The target was a BON domain-containing protein from Roseateles.

Target sequence: MTPPPALLIALLLAGGSDELVLNRFNDPFEAVSADIADCPEPRGPRITAAEARVQAHHRAERGTTCWLKGECSEPNAFRYDAAIAGALRAKLNGTAALHPSSLWLTVQGRVVYLEGCVGHAEQATELEARARGLPEVQQALALVRVGQGGVVPYRRMN

Starting nanobody, numbered sequentially along the chain, as is the target: QVQLVESGGGPVEAGGSLRLSCAASGRTFGDYIYAWFRQAPGKEREFLSVLVEIRNDTSIADSVKGRFTMSRDPAKITVYLQMNGLKPEDTAVYYCAAKDVRKGSIFVGEKDFDDWGQGTQVTVSS

Predicted structure:
């Protein structure tokens, strides 16, 4: 077995890589609007190594549930996420309902998360409904702050 | 609709710790978002933290980040607020709240939550 590259050795010696919050399962995650300047960036699907170990168990359980119920053709609910993200991106592109907002989407196991800030509460209701109307979506949640300032209802990147 | 019962409040000296519990009953499986709020005398309710059950993930307000941690026991349908380094300004009634995911959007504020506990008093002496 070849030794790890010097960069990986340095990170381990510095106590580094296990504490990094990274998109360790490669879940779809992207900003879809950026109208509100003071909106904190969500952590989204980015997690530490310890969190990933806990989540891996839960993801295995969630991945098989829809297949066992006959609700999906794949024995892994997370295999739908890329297609859901693409469809949602396409549906939101050019829609007036998206603005003003600063929103990030994440798709995990057929659940859509819209995190960020909206100008009006009605936007969150409308955007959730549009996401829930997409094929294969199990749930959609808007975790948003309305207006300017104040606490956001999601984990922040910082 | 879910019933929520908070416990674990009481008097504590500054710098001390408390762990609040919120037991949930009468709910359907896997479909809730939980939050902690507090209300100091003469002030509006303040959002502290939220847990999205289906994602098993939490968020905490900047004002208490590093001191307060929200968690849950999935086996007992109980959520917790661990409070460390308590200060006199943390004196308040602490409330647990819940929202049925099927009812739509989450906003920061008490208007977003359908079900509330009775509250538990935390009093931090100097």
């Amino acid at each position: 077995m070849t030794p790890p590259p010097a960069l990986l050795i340095a990170l381990l010696l510095a106590g580094g890589s296990d504490e990094l919050v990274l998109n360790r399962f490669n879940d779809p995650f992207e900003a879809v609007s950026a109208d509100i300047a003071d909106c904190p960036e969500p952590r989204g699907p980015r997690i530490t190594a310890a969190e990933a170990r806990v989540q891996a168990h839960h993801r295995a359980e969630r991945g098989t549930t829809c297949w066992l119920k006959g609700e999906c053709s794949e024995p892994n609910a997370f295999r739908y996420d890329a297609a859901i993200a693409g469809a949602l991106r396409a549906k939101l592109n050019g829609t007036a309902a998206l603005h003003p907002s600063s929103l990030w989407l994440t798709v995990q196991g057929r659940v859509v998360y819209l995190e960020g800030c909206v100008g009006h509460a009605e936007q969150a209701t409308e955007l959730e409904a549009r996401a829930r109307g997409l094929p294969e979506v199990q749930q959609a949640l808007a975790l948003v702050r309305v207006g300017q300032g104040g606490v956001v209802p999601y984990r922040r990147m910082n | 609709q879910v019933q929520l019962v908070e416990s674990g409040g009481g008097p504590v000296e500054a710098g001390g710790s408390l762990r609040l519990s919120c037991a949930a009953s009468g709910r359907t499986f896997g479909d809730y978002i939980y939050a902690w709020f507090r209300q100091a005398p003469g002030k509006e309710r303040e959002f502290l933290s939220v847990l999205v059950e289906i994602r098993n993930d939490t968020s905490i307000a900047d004002s208490v980040k590093g001191r307060f941690t929200m968690s849950r026991d999935p086996a007992k349908i109980t959520v917790y607020l661990q409070m460390n380094g308590l200060k006199p300004e943390d004196t308040a009634v602490y409330y647990c709240a819940a929202k049925d995911v099927r009812k739509g959007s989450i906003f920061v504020g008490e208007k977003d939550f359908d079900d509330w506990g009775q509250g538990t008093q935390v009093t931090v002496s100097s």

All structures and outcomes described here were computed, and none was measured in an experiment.

The first variant paired I106G with F107Y in the binder's CDR3, and what it produced was essentially unaltered predicted binding. I106 had formed backbone hydrogen bonds with target A142 and V144, while F107 lay against V146. In the variant, Y107 took over those bonds and met P153, and the backbone of G106 bonded to target E128. The loop apparently compensated by changing register. The starting design remained the running best.

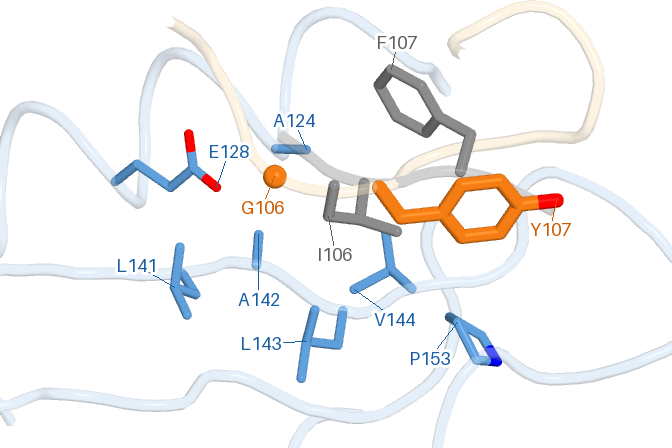
Binder mutations I106G and F107Y near target E128, A142, V144 and P153, with old side chains gray, new ones orange and target residues blue. These views use one predicted model apiece and draw its polar contacts as dashes; a bond that most other predictions lack is treated as absent in the text.

Versus the running best, R55N in CDR2 was predicted to bind worse. The arginine had formed a salt bridge with target E115, rested against Y113, and hydrogen-bonded to Q108 and the G44 backbone. The shorter, neutral asparagine bonded to Q108 and Y113 but lost E115 and G44, and binder V52 left target L143. Polarity alone seemed a poor substitute for reach and charge.

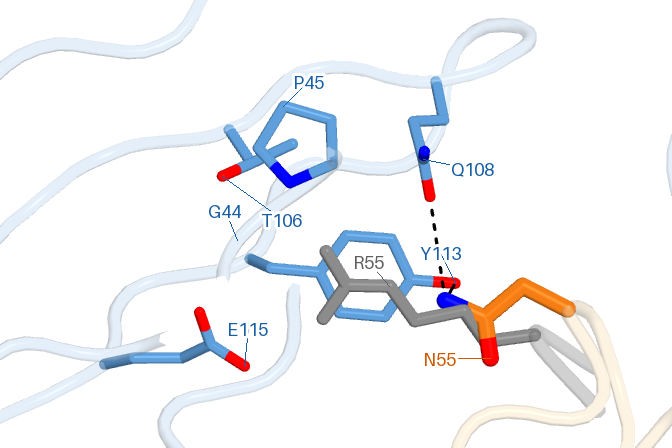
Binder R55N with target G44, Q108, Y113 and E115.

When the binder was edited by S105N in CDR3, it was expected to bind about as strongly. Serine had hydrogen-bonded to target A124, T125 and E128. Asparagine kept bonds to T125 and E128 and nestled against A124 and A142. The site evidently accommodated either small polar residue, and serine stayed.

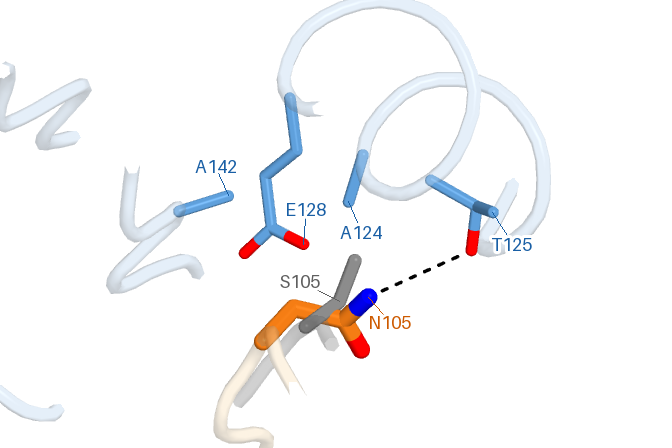
Binder S105N with target A124, T125, E128 and A142.

With R55G included, the binder was predicted to underperform the running best by a wide margin. No reliable bound arrangement emerged, so new contacts could not be read. Glycine has no side chain to offer target Q108, Y113 or E115, which plausibly left CDR2 without its anchor.

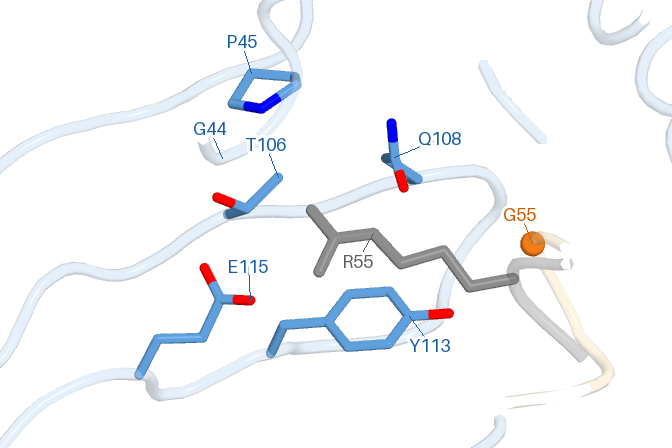
Binder R55G with target G44, Q108, Y113 and E115.

What D57V in CDR2 and F107M in CDR3 produced together was much weaker predicted binding, again without a trustworthy pose. Valine could not reproduce the salt bridge from D57 to target R155, and methionine replaced the aromatic ring beside V146 with a flexible chain. Either change could have been responsible.

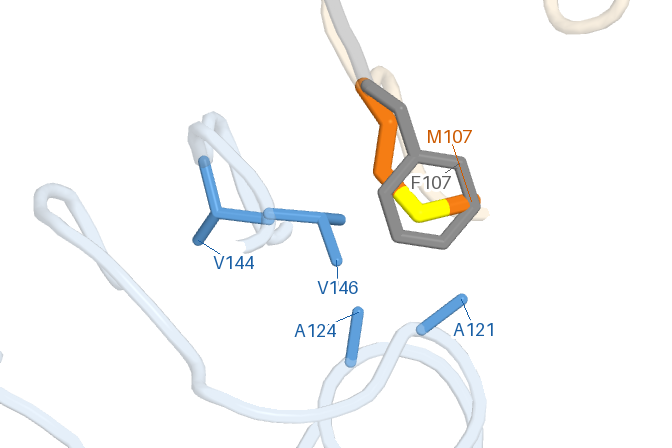
Binder F107M with target A121, A124, V144 and V146.

Versus the running best, R55S bound far worse in the prediction. Serine held no lasting contact with the target, and the binder settled into a different position, losing the D57 salt bridge to target R155 and the V52 contact with L143. Like asparagine and glycine, serine lacked arginine's length and charge, suggesting that R55 helped position the whole loop.

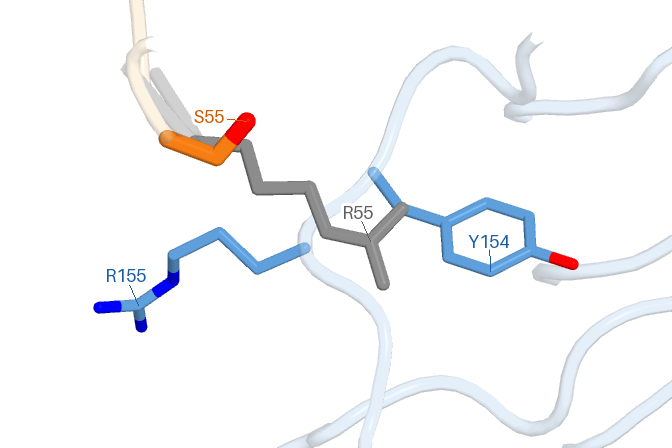
Binder R55S near target Y154 and R155, with the old binder laid onto the new pose.

When G104L and F107W were introduced into CDR3, the binder was expected to bind less strongly. Leucine leaned against target R132, which glycine had only grazed. Tryptophan, however, gave up the contact with V146 and merely brushed A142, V144 and P153. The larger ring may have fitted poorly, although the leucine's effect could not be separated out.

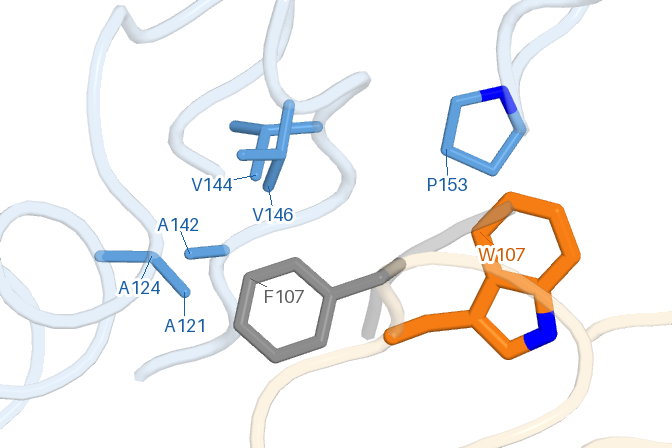
Binder F107W with target A142, V144, V146 and P153.

With R102K in CDR3, the binder was predicted to outbind the running best. Both arginine and lysine only skimmed target Q139, and binder V101 lost its contact with L141, so the contacts did not explain the gain. This variant became the running best.

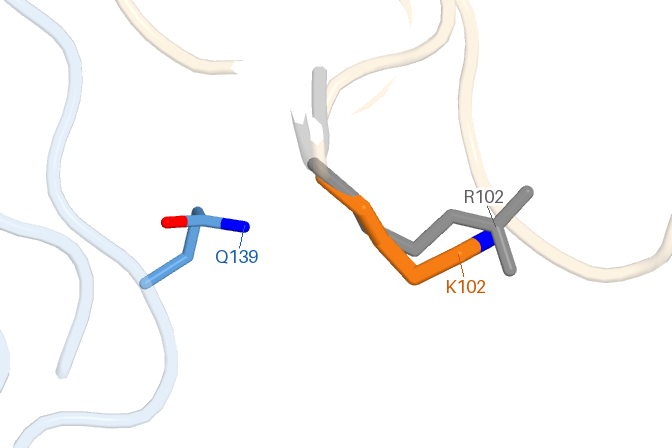
Binder R102K beside target Q139.

What K103E and G109E, both in CDR3, produced was much tighter predicted binding. Neither position touched the target consistently, before or after. Elsewhere, D31 in CDR1 gained a salt bridge with target R62, while binder F47 left P153 and V101 left Q139. The added negative charge may have suited a site bearing several arginines, or the loop's shape may have changed. Both mutations were carried forward with R102K as the new running best, and neither could be credited alone.

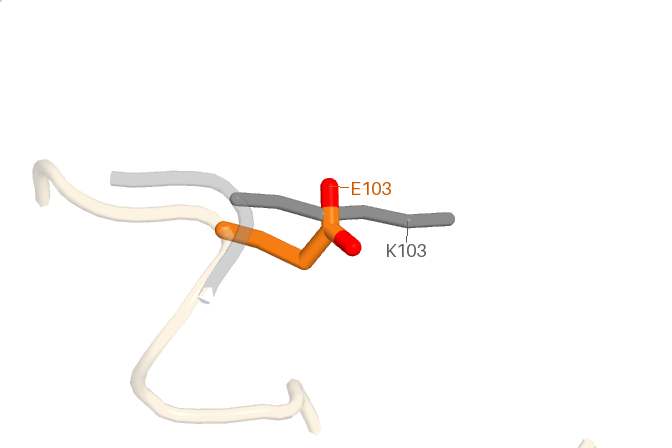
Binder K103E, with no target residue close enough to be drawn.

Versus that running best, N56Y in CDR2 with G104Q in CDR3 was predicted to bind far worse. N56 had lain against target H58 and bonded through its backbone to Q55. Tyrosine kept only the H58 contact, and glutamine at 104 scarcely reached E128. The backbone bond of binder I54 moved from H58 to R62, D31 lost its salt bridge, and I33 left target L141. Despite new contacts from binder S59, the added bulk seemed to unsettle the fit against the target helix.

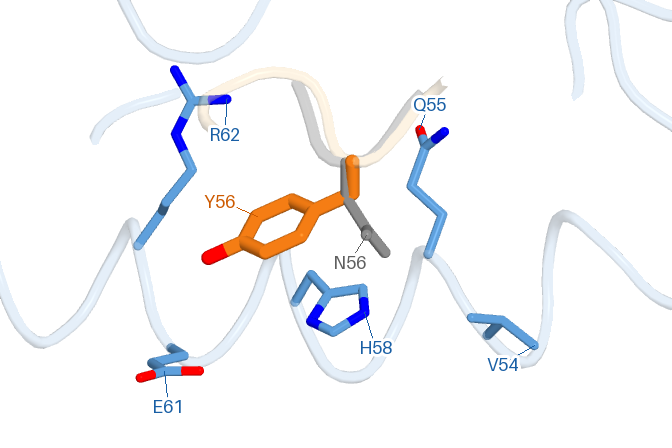
Binder N56Y with target Q55, H58 and R62.

When the running best was edited by N56G and S105A, it was expected to bind much less strongly. Glycine came away from target Q55 and H58, while alanine, lacking a hydroxyl, held E128 only through its backbone. Binder I54 and R55 also lost their backbone bonds to H58 and Q55, and D31 lost R62. New contacts with target G44, V152 and P153 apparently did not compensate.

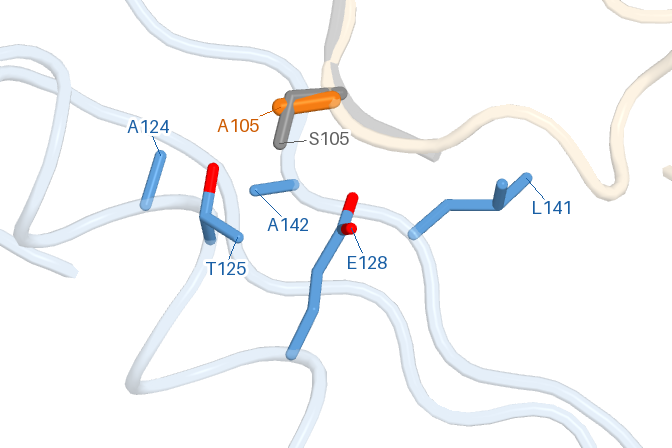
Binder S105A with target A124, T125 and E128.

With F107Y included on its own, the binder was predicted to underperform the running best badly. By this stage, phenylalanine sat in a nonpolar patch formed by target A121, A124, V144 and V146. Tyrosine lay against L143 instead, and the backbone bonds from binder I54, R55 and N56 to the helix disappeared. Its hydroxyl probably suited the patch poorly. The same mutation had been tolerated in the first variant, but alongside I106G and before the other CDR3 changes.

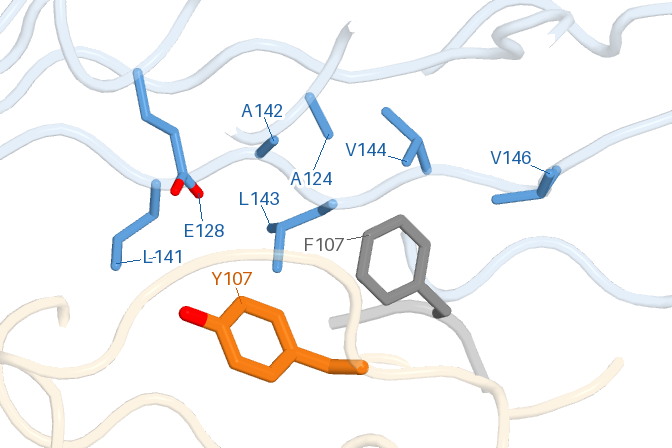
Binder F107Y with target A124, L143, V144 and V146.

What D31E in CDR1 produced was roughly unaltered predicted binding. The longer glutamate did not maintain the salt bridge with target R62, while binder V52 gained contact with L141 and V101 with Q139. The bridge therefore looked dispensable, and it was unlikely to be the whole explanation for the gain from K103E and G109E. Aspartate was retained.

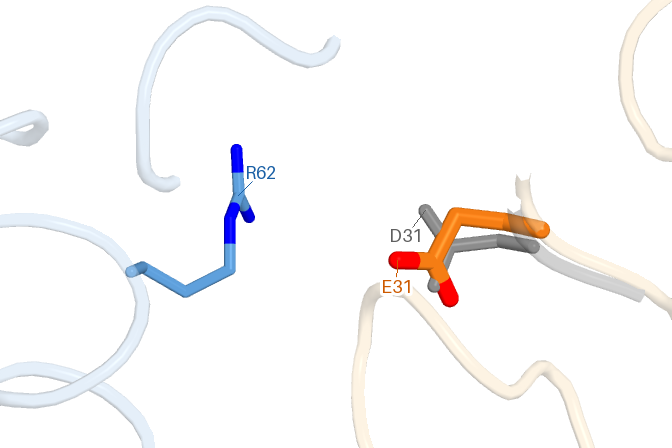
Binder D31E beside target R62.

Versus the running best, D57S with F107P bound far worse in the prediction. Serine lost the salt bridge to target R155, and proline retained only V146 from the patch that phenylalanine had covered. Binder R55 gained contact with G44, but it and N56 released Q55, and I33 left L141. Because an ionic contact and a nonpolar one were altered together, their separate costs remained unknown.

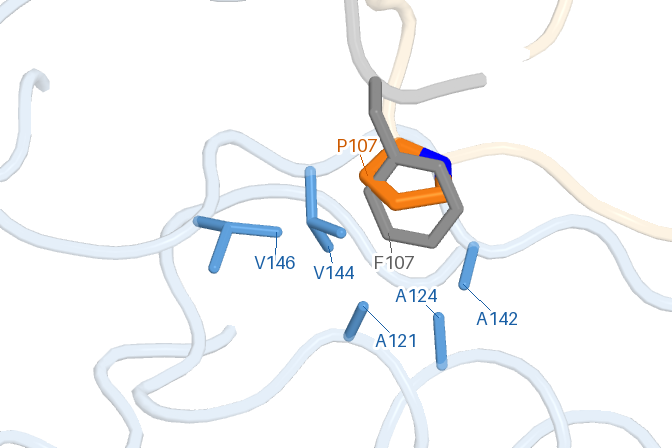
Binder F107P with target A121, A124, V144 and V146.

When the running best was edited by G104P, it was expected to bind much less strongly. Proline pressed against target E128, which glycine had hardly touched. Yet binder I54 lost V111, and R55 and N56 lost their backbone bonds to Q55. Proline's rigid ring may have denied CDR3 a conformation open to glycine, with effects that spread to CDR2.

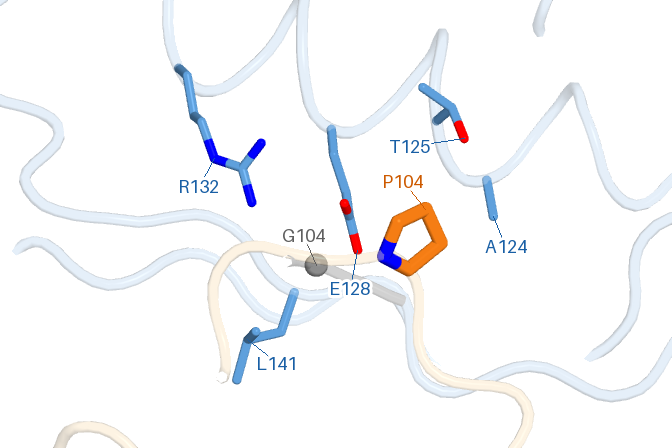
Binder G104P with target E128, R132 and L141.

With K102R and G104S included, the binder was predicted to fall far behind the running best. Both positions made only glancing contact before and after, but binder S105 lost its backbone bond to target E128, and R55 and N56 again let go of Q55. Restoring arginine undid an earlier gain, and serine may have constrained the loop, so the blame could not be assigned.

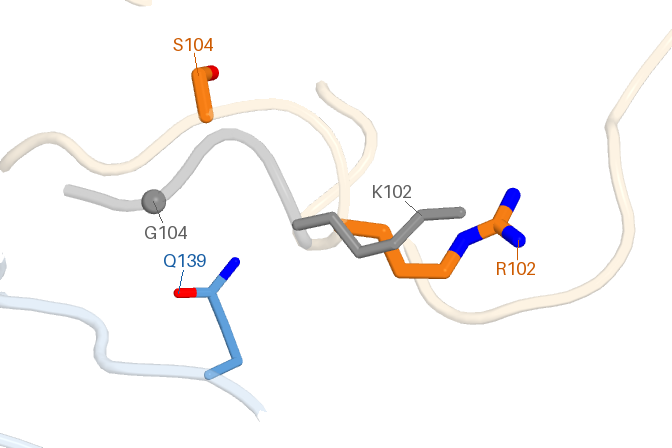
Binder K102R and G104S near target Q139, with the old binder laid onto the new pose.

The best design overall carried R102K, K103E and G109E. It was predicted to bind far better than the start, with a confidently modelled interface.

Final sequence: QVQLVESGGGPVEAGGSLRLSCAASGRTFGDYIYAWFRQAPGKEREFLSVLVEIRNDTSIADSVKGRFTMSRDPAKITVYLQMNGLKPEDTAVYYCAAKDVKEGSIFVEEKDFDDWGQGTQVTVSS

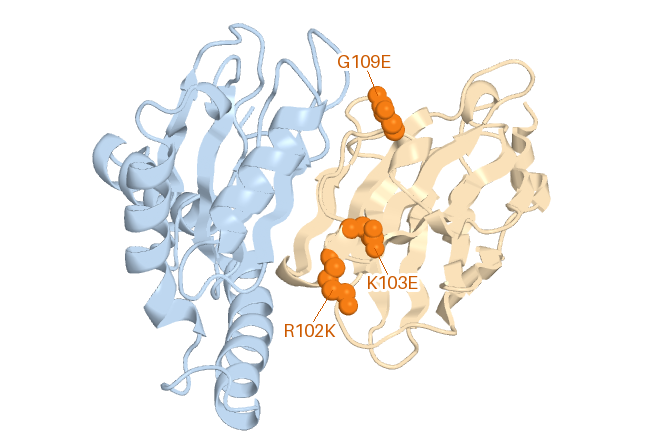
The whole final complex, with the target pale blue, the binder pale orange and side chains that differ from the start shown as orange spheres.

For this target, the predictions favored a long, positive side chain at binder position 55, where arginine engaged target Q108, Y113 and E115. They also favored phenylalanine at 107, against target A121, A124, V144 and V146, and a small polar residue at 105, beside E128. The best model had binder D57 and D62 paired with target R155 and R156, though neither was tested alone. Its backbone bonds ran from binder residues 54 to 56 to target Q55 and H58, and from I106 to A142 and V144, with binder I33, F47, V101 and V108 adding nonpolar contacts.

At the edge of the interface, the predictions favored lysine at 102, glutamates at 103 and 109 as a pair, and glycine at 104, although only proline was tried there alone. They argued against shortening R55, replacing F107 in the final loop, or disturbing the hold of CDR2 on the target helix, a recurring feature of the later variants predicted to bind much worse.